# Design review: a nanobody against profilin

Target, profilin from a rosid plant: MSWQTYVDDHLMCDIDGHHLTSAAIVGHDGSVWAQSSNFPQFKPEEIAAIMKDFEEPGSLAPTGLHLGGTKYMVIQGEPGAVIRGKKGSGGVTVKKTGQALIFGIYDEPLTPGQCNMIVERLGDYLIDQGL

Starting nanobody (VHH, 121 residues): EVQLVESGGRLVRTGGSLRLSCAASGDLRGIAPIGWFRQAPGKEREVVAEINDYTGKTWHADFVKGRFTISRDNAKNTVYLQMNSLKPEDTAVYYCAADQLLAGGTSEIHWGQGTQVTVSS

A model of the two together, with the target as the first chain:
């Protein structure tokens, strides 16, 4: 399906010989529109907590960003638009669009900036498409 | 509403060349990928080539590789199919089609009315 192409061809694309660890496009209600085969199985409450932080920025900072049972330390994001999390040498970027959340999970040698660029560019494109 | 209008189909001799155009209009938000399909009489419709609206990435079916090239003019919302080294078996109605991405993780396919390509021996 067309949504899966965005995950496979764009989010999981080659970046200087490397790739995101995993990626997904998820509705605000937690429904999976498309995902890489290795994207962690997450719980509805994890998505709800992420959406709450987009609505009330800062709500995740005290407890962390949980995704698929993995906890990420919340670092500087863009309130209402981007949440970024860090764990060891890796992390996660979550971009909110009008209809969806775009997730990119990375680890070294991919940098946080490269993950942010890939995830946020697709998100901006989807926003421009009314999605 | 999305509208796709194909043009450029005509009669050409074996070995000739032809360029098809697909002009898109209407509400084009979420349109990707855009592609060319063909259907010969009595046969099923088959994908010929596709181009992704966001990445520009192209794909071509093996039976046209090296002969057909899909391309796009973003300023005109037009996708092209350059057809070289045409063979009688390329005779078909060529359709433009586009997937429109929809919220909820689904999509809707839109078809043009088709343009006839006939390759004479």
């Amino acid at each position: 399906m067309s949504w899966q192409t965005y995950v496979d061809d764009h989010l999981m694309c080659d970046i200087d010989g490397h790739h995101l660890t995993s990626a997904a496009i998820v509705g605000h209600d937690g429904s999976v529109w498309a995902q890489s085969s290795n994207f962690p199985q997450f719980k509805p409450e994890e998505i709800a907590a992420i959406m709450k932080d987009f609505e009330e920025p800062g709500s995740l900072a005290p407890t962390g960003l949980h995704l698929g049972g993995t906890k990420y330390m919340v670092i500087q994001g863009e309130p209402g638009a981007v949440i970024r999390g860090k764990k060891g040498s890796g992390g996660v970027t979550v971009k909110k669009t009008g209809q969806a959340l775009i997730f990119g999970i990375y680890d070294e040698p991919l940098t946080p900036g490269q993950c942010n660029m890939i995830v946020e560019r697709l998100g901006d494109y989807l926003i421009d498409q009314g999605l | 509403e999305v509208q796709l209008v194909e043009s450029g189909g005509r009669l050409v001799r074996t070995g000739g060349s032809l360029r098809l155009s697909c002009a898109a209009s209407g509400d084009l938000r979420g349109i990707a990928p855009i592609g060319w399909f063909r259907q010969a009489p009595g046969k099923e419709r088959e994908v010929v080539a596709e181009i992704n609206d966001y990445t520009g990435k192209t794909w071509h079916a093996d039976f046209v590789k090296g002969r057909f090239t899909i391309s796009r003019d973003n300023a005109k919302n037009t996708v092209y199919l350059q057809m070289n080294s045409l063979k009688p078996e390329d005779t078909a109605v060529y359709y433009c089609a586009a997937d429109q991405l929809l919220a909820g993780g689904t999509s809707e396919i839109h078809w043009g009315q088709g343009t006839q390509v006939t390759v004479s021996s």

The site comprised profilin's N-terminal region (Met1, Ser2 and the helical Trp3, Tyr6 and His10), its C-terminal helix and tail (Arg121 to Leu131), strand residue Trp33 and loop residue Gln99. The nanobody's CDR1 initially met profilin Gln129, CDR2 spanned the terminal helices, and CDR3 lay around profilin Trp3.

All structures and binding outcomes here were computed, not measured. Numbering is sequential along each chain and follows no antibody scheme. Every substitution was in the nanobody, and each mutant was compared with the template, the best design up to that point.

## 1. L101Q

Per the model, L101Q probably impaired recognition of profilin. Leu101 in CDR3 had rested against profilin Ser2, Trp3 and Tyr6, a largely aromatic surface that plausibly suited leucine better than a polar amide. The mutant could not be placed reliably, so its contacts were unknown.

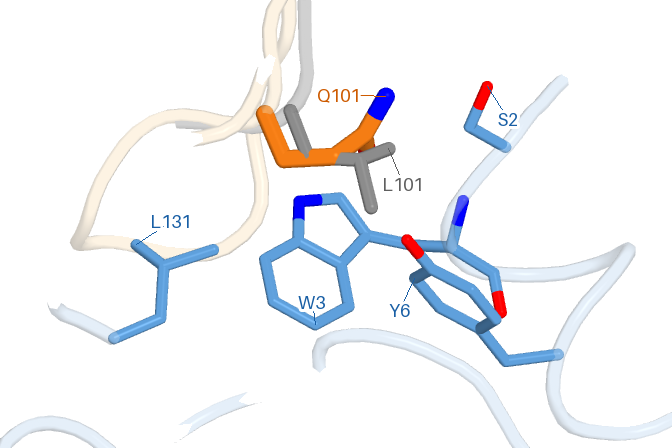
L101Q, with the old side chain in gray, the new one in orange, and profilin Ser2, Trp3, Tyr6 and Leu131 in blue. Only one of the repeated predictions is pictured each time, with dashes for its possible hydrogen bonds; the text follows the consensus of the predictions, so the two can differ.

## 2. D99E

The predicted verdict on D99E was a gain. Asp99 in CDR3 had touched and hydrogen-bonded to profilin Ser2, whereas glutamate lay against profilin Met1 and bonded to its backbone. The extra methylene may have improved its reach toward the N-terminus. Nanobody Gly30 also shifted to a backbone-to-backbone bond with profilin Gln129. D99E was carried forward.

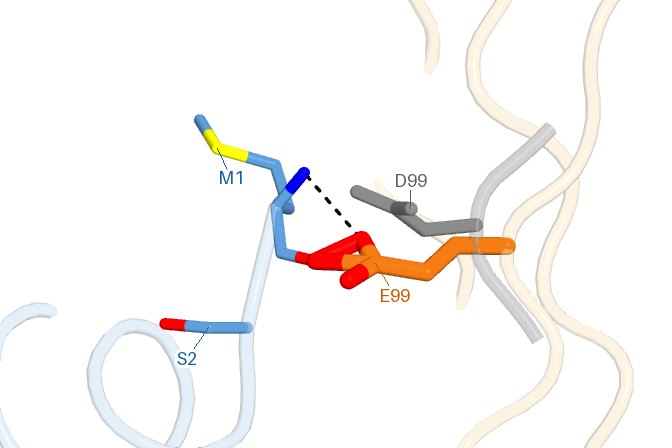
D99E beside profilin Met1 and Ser2.

## 3. G104W

The G104W mutant was predicted to bind less avidly than the template. Gly104 in CDR3 had only grazed profilin Trp33. Tryptophan reached profilin Asp29, but nanobody Leu101 and Ala103 lost their packing against profilin Ser2 and Gln99, respectively, suggesting that the bulky ring displaced the loop.

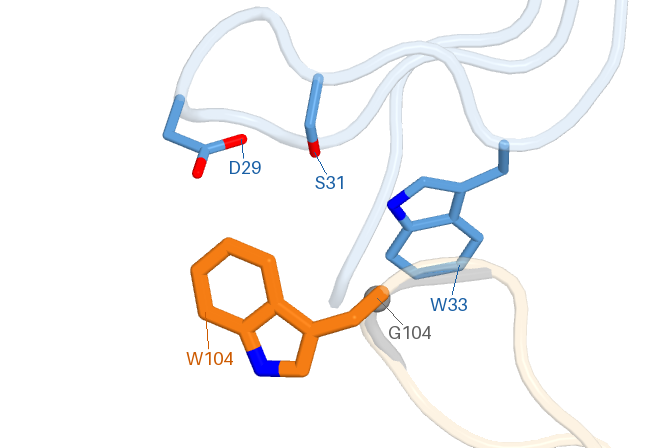
G104W with profilin Asp29, Ser31 and Trp33.

## 4. D53G

According to the model, D53G probably weakened recognition. Asp53 in CDR2 had hydrogen-bonded to profilin Tyr6 and Tyr125, while glycine held no lasting contact. New CDR1 contacts with profilin Gln129 and Tyr6 apparently did not make up for the carboxylate, a good acceptor for tyrosine hydroxyls.

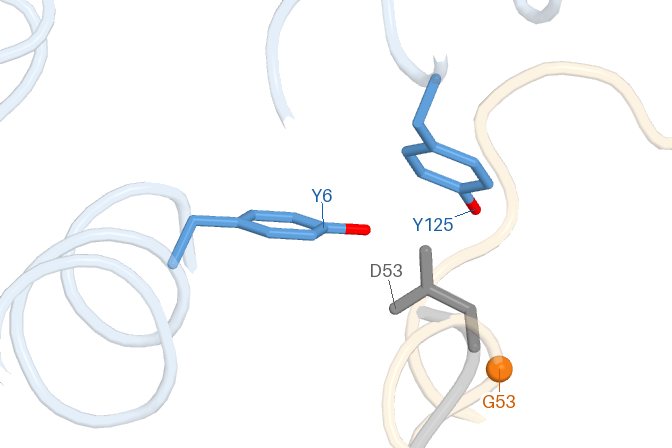
D53G beside profilin Tyr6 and Tyr125.

## 5. S107R

For S107R, the computed verdict was a loss. Ser107 in CDR3 had made no persistent contact, and arginine added packing against profilin Ser2. That did not explain the loss, although a positive charge near the target's N-terminus may have been unfavorable.

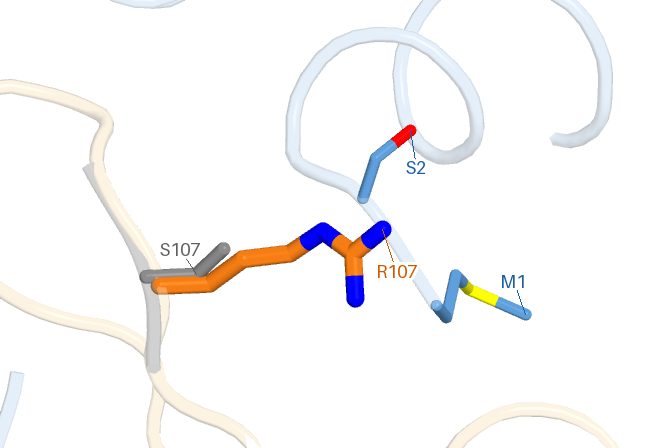
S107R with profilin Met1 and Ser2.

## 6. G105D

The G105D mutant was expected to bind far less avidly than the template. Both residues at this CDR3 position merely brushed profilin Trp3 and Trp33. However, a backbone hydrogen bond to profilin Trp3 moved from nanobody Thr106 to Gly104, and nanobody Ala103 left profilin Gln99. The loop may have needed glycine's small size or backbone freedom.

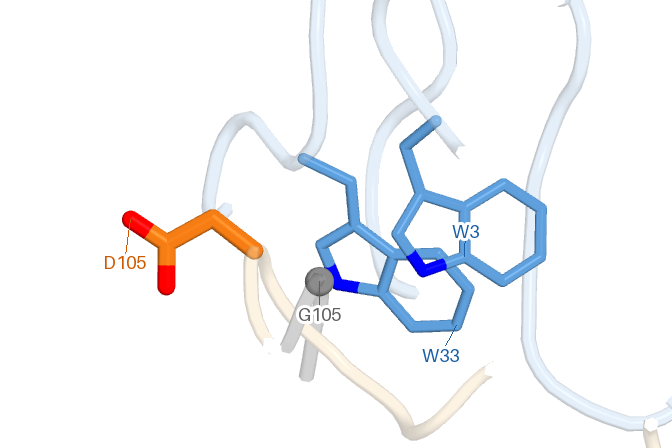
G105D near profilin Trp3 and Trp33.

## 7. L102Y

Per the model, L102Y probably enhanced recognition. This CDR3 position hydrogen-bonded to profilin Trp3 through its backbone both before and after, so the contacts offered no reason for the improvement. L102Y joined D99E in the template.

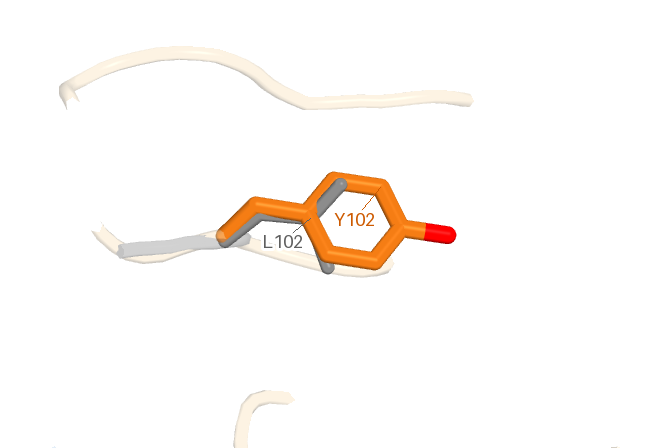
L102Y, with no profilin residue close enough to draw.

## 8. D53G with Tyr102 present

Scored on the updated template, D53G was a large predicted loss. Glycine kept a backbone hydrogen bond to profilin Tyr125 but gave up the side-chain bonds to profilin Tyr6 and Tyr125, along with packing on the former. Nanobody Tyr54 picked up contacts with profilin Tyr6 and Arg121, seemingly too little to replace the aspartate.

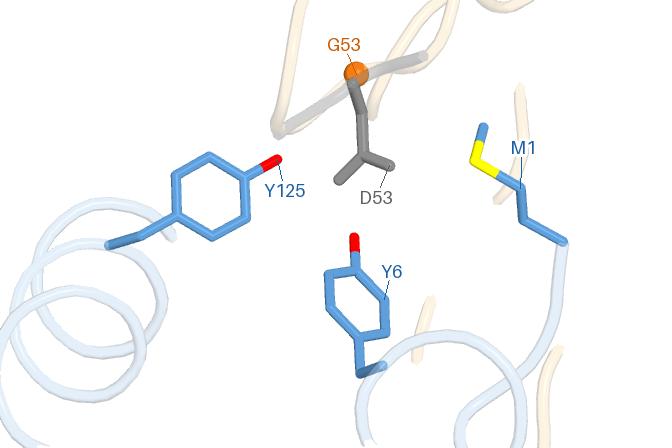
D53G with profilin Met1, Tyr6 and Tyr125.

## 9. G105S

The G105S mutant was predicted to bind far less avidly than the template. Nanobody Gly105 had only skimmed profilin Trp3 and Trp33, and the mutant yielded no dependable binding geometry. Since small, neutral serine failed as aspartate had, loop shape seemed a likelier cause than charge.

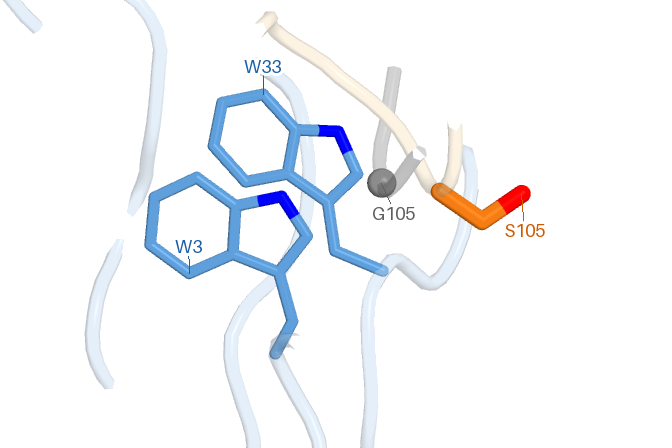
G105S near profilin Trp3 and Trp33.

## 10. L28N and A103V

In the model, L28N and A103V together probably improved recognition. Neither residue at CDR1 position 28 held a stable contact, and Val103 in CDR3 sat against profilin Trp33 and Gln99 as alanine had. The hydrogen bond to the backbone of profilin Met1 passed from nanobody Glu99 to Asp53, while the glutamate gained packing on profilin Ser2. This comparison could not divide the credit, and both substitutions were carried forward.

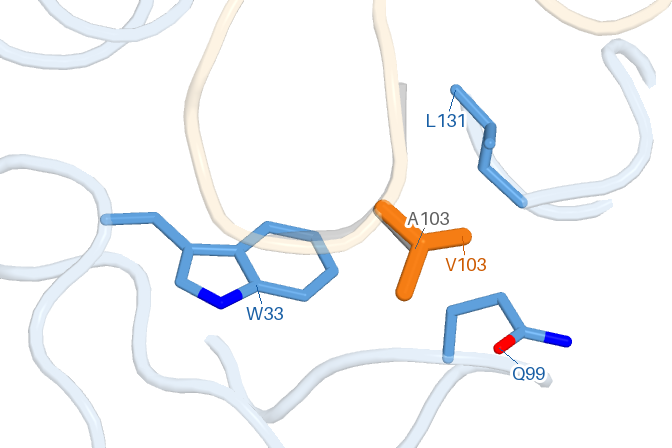
A103V with profilin Trp33, Gln99 and Leu131.

## 11. P33V

The modelled verdict on P33V was a loss. Pro33 in CDR1 had lacked a steady partner, and valine reached profilin Met1. Meanwhile nanobody Asp53 lost its bond to that methionine's backbone, nanobody Arg29 left profilin Gly130, and nanobody Gly30 bonded differently to profilin Gln129. Proline's rigidity may have kept these neighbors aligned.

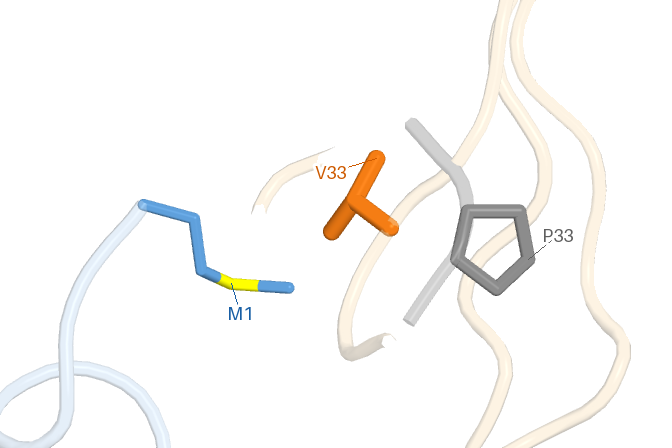
P33V beside profilin Met1.

## 12. T55D

The T55D mutant was expected to bind much less avidly than the template. This CDR2 position stayed in marginal contact with profilin His10, but its neighbors shifted: nanobody Asp53 traded its bond to profilin Met1 for packing on profilin Tyr6, and nanobody Tyr54 bonded to profilin Arg121. Repulsion between the nearby aspartates might have strained the loop.

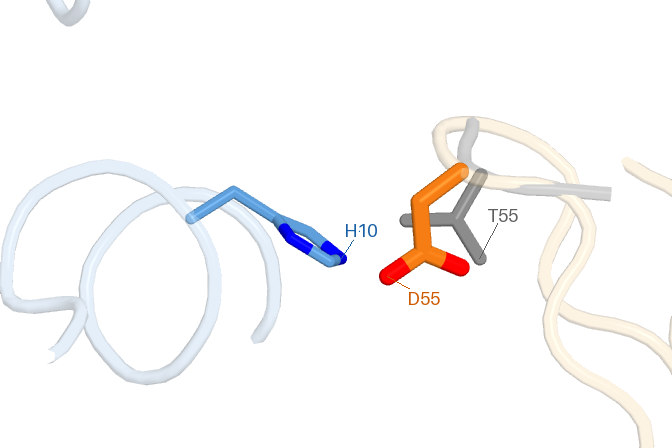
T55D near profilin His10.

## 13. N28L

Per the model, N28L probably impaired recognition severely. Restoring leucine in CDR1 while keeping nanobody Val103 isolated position 28 and showed that asparagine mattered in this template. The contacts did not reveal why: asparagine had no steady partner on the target, and leucine only grazed profilin Gln129.

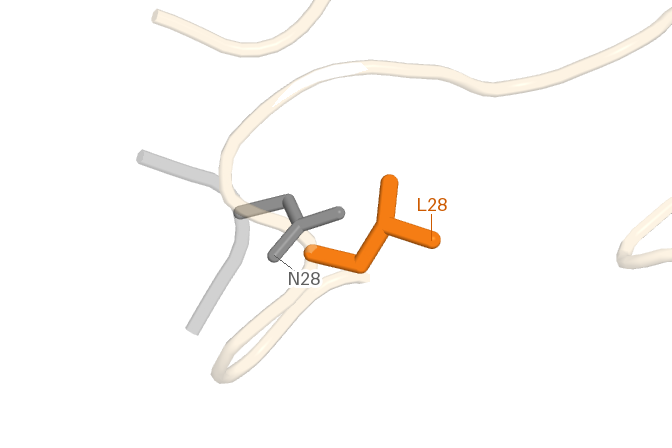
N28L, with no profilin residue near enough to show.

## 14. V103S

V103S was scored as a predicted loss. Like valine, serine at this CDR3 position lay against profilin Trp33 and Gln99. With the partners unchanged, the likely difference was that a small polar side chain offered less hydrophobic surface to the indole ring.

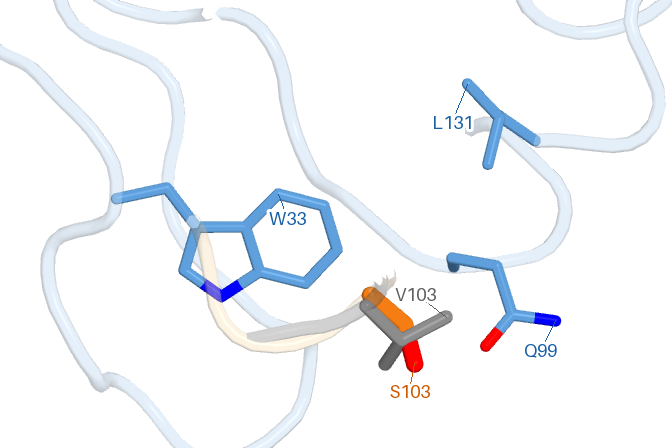
V103S with profilin Trp33, Gln99 and Leu131.

## 15. E99K

The E99K mutant was predicted to bind far less avidly than the template. Lysine still touched profilin Met1 and gained a hydrogen bond to profilin Tyr6, but lost glutamate's packing and hydrogen bonding at profilin Ser2. Nanobody Leu101 also left that serine, and nanobody Asp53 lost its bond to profilin Met1. The charge reversal plausibly disrupted the network around the N-terminus.

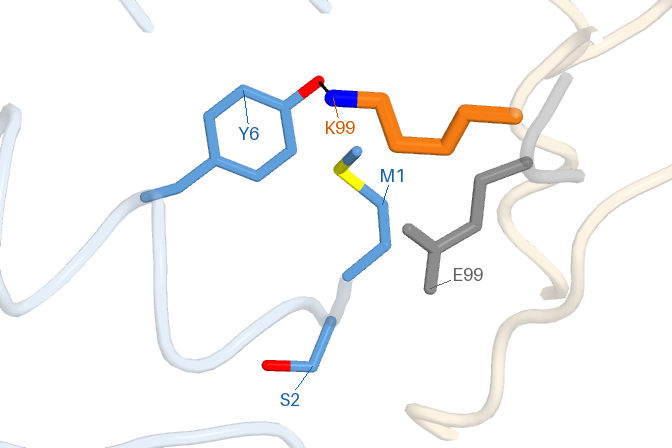
E99K with profilin Met1, Ser2 and Tyr6.

## 16. N52Y and G105I

According to the model, N52Y with G105I probably weakened recognition greatly. Asn52 in CDR2 had lightly touched profilin Met1 and His10, as Gly105 in CDR3 had profilin Trp3 and Trp33. No trustworthy complex emerged. Earlier results made the lost glycine a suspect, but the tyrosine's effect could not be separated.

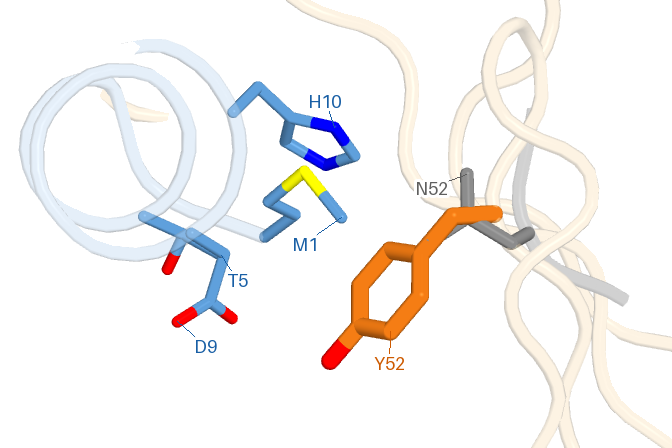
N52Y with profilin Met1, Thr5, Asp9 and His10.

## 17. E99M and L101I

The computed verdict on E99M with L101I was a large loss. In CDR3, Glu99 had held profilin Met1 and Ser2, and Leu101 had nestled among profilin Ser2, Trp3, Tyr6 and Leu131. The mutant's placement was uncertain. Removing the carboxylate, moving the aliphatic branch point, or both could have been responsible.

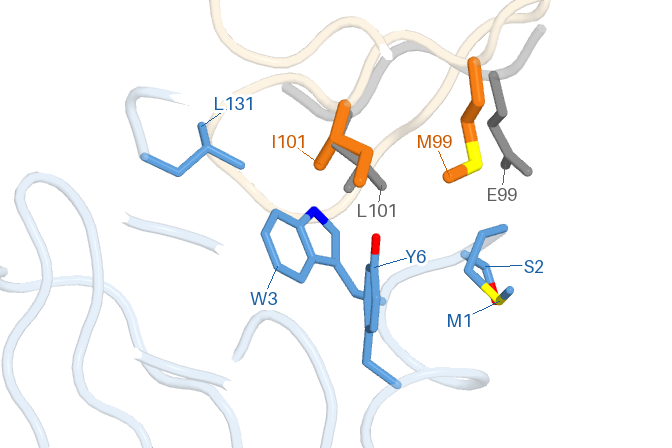
E99M and L101I with profilin Met1, Ser2, Trp3, Tyr6 and Leu131.

## 18. Y54D

The Y54D mutant was expected to bind far less avidly than the template. Tyr54 in CDR2 had packed among profilin Tyr6, His10, Leu122 and Tyr125, hydrogen-bonding to the leucine's backbone. The mutant could not be positioned with confidence. A short, charged aspartate presumably could not fill that largely aromatic pocket.

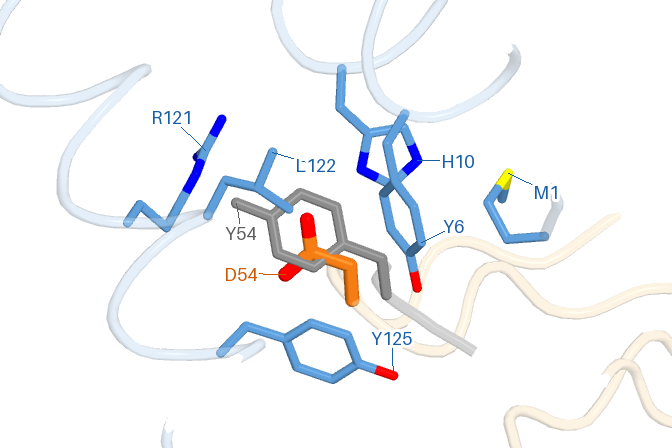
Y54D with profilin Tyr6, His10, Arg121, Leu122 and Tyr125.

## The best design

Mutant 10, carrying L28N, D99E, L102Y and A103V, ranked highest. It was predicted to bind far better than the starting nanobody, and its interface was modelled with confidence.

Final sequence: EVQLVESGGRLVRTGGSLRLSCAASGDNRGIAPIGWFRQAPGKEREVVAEINDYTGKTWHADFVKGRFTISRDNAKNTVYLQMNSLKPEDTAVYYCAAEQLYVGGTSEIHWGQGTQVTVSS

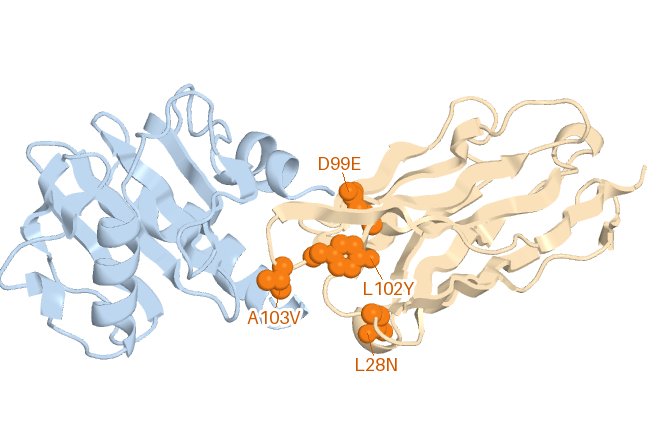
The final complex, with profilin in pale blue, the nanobody in pale orange, and side chains that differ from the start as orange spheres.

## What profilin wanted from a binder

The predictions favored a nanobody anchored through CDR2 and CDR3. In CDR2, they favored aromatic Tyr54 between the target's terminal helices and the Asp53 carboxylate against profilin Tyr6 and Tyr125. In CDR3, they favored glutamate at 99 for the target's N-terminus, leucine at 101 against profilin Trp3 and Tyr6, and a small nonpolar residue at 103 against profilin Trp33. Backbone hydrogen bonds tied nanobody Gly30 to profilin Gln129, and nanobody Tyr102 and Thr106 to profilin Trp3.

They also favored nanobody Pro33 and Gly105, probably for loop shape, and Asn28 and Tyr102 for reasons the contacts left open. They disfavored positive charge at nanobody positions 99 and 107, aspartate at 54 or 55, polar residues at 101 or 103, bulk at 104, and loss of the side chain at 53.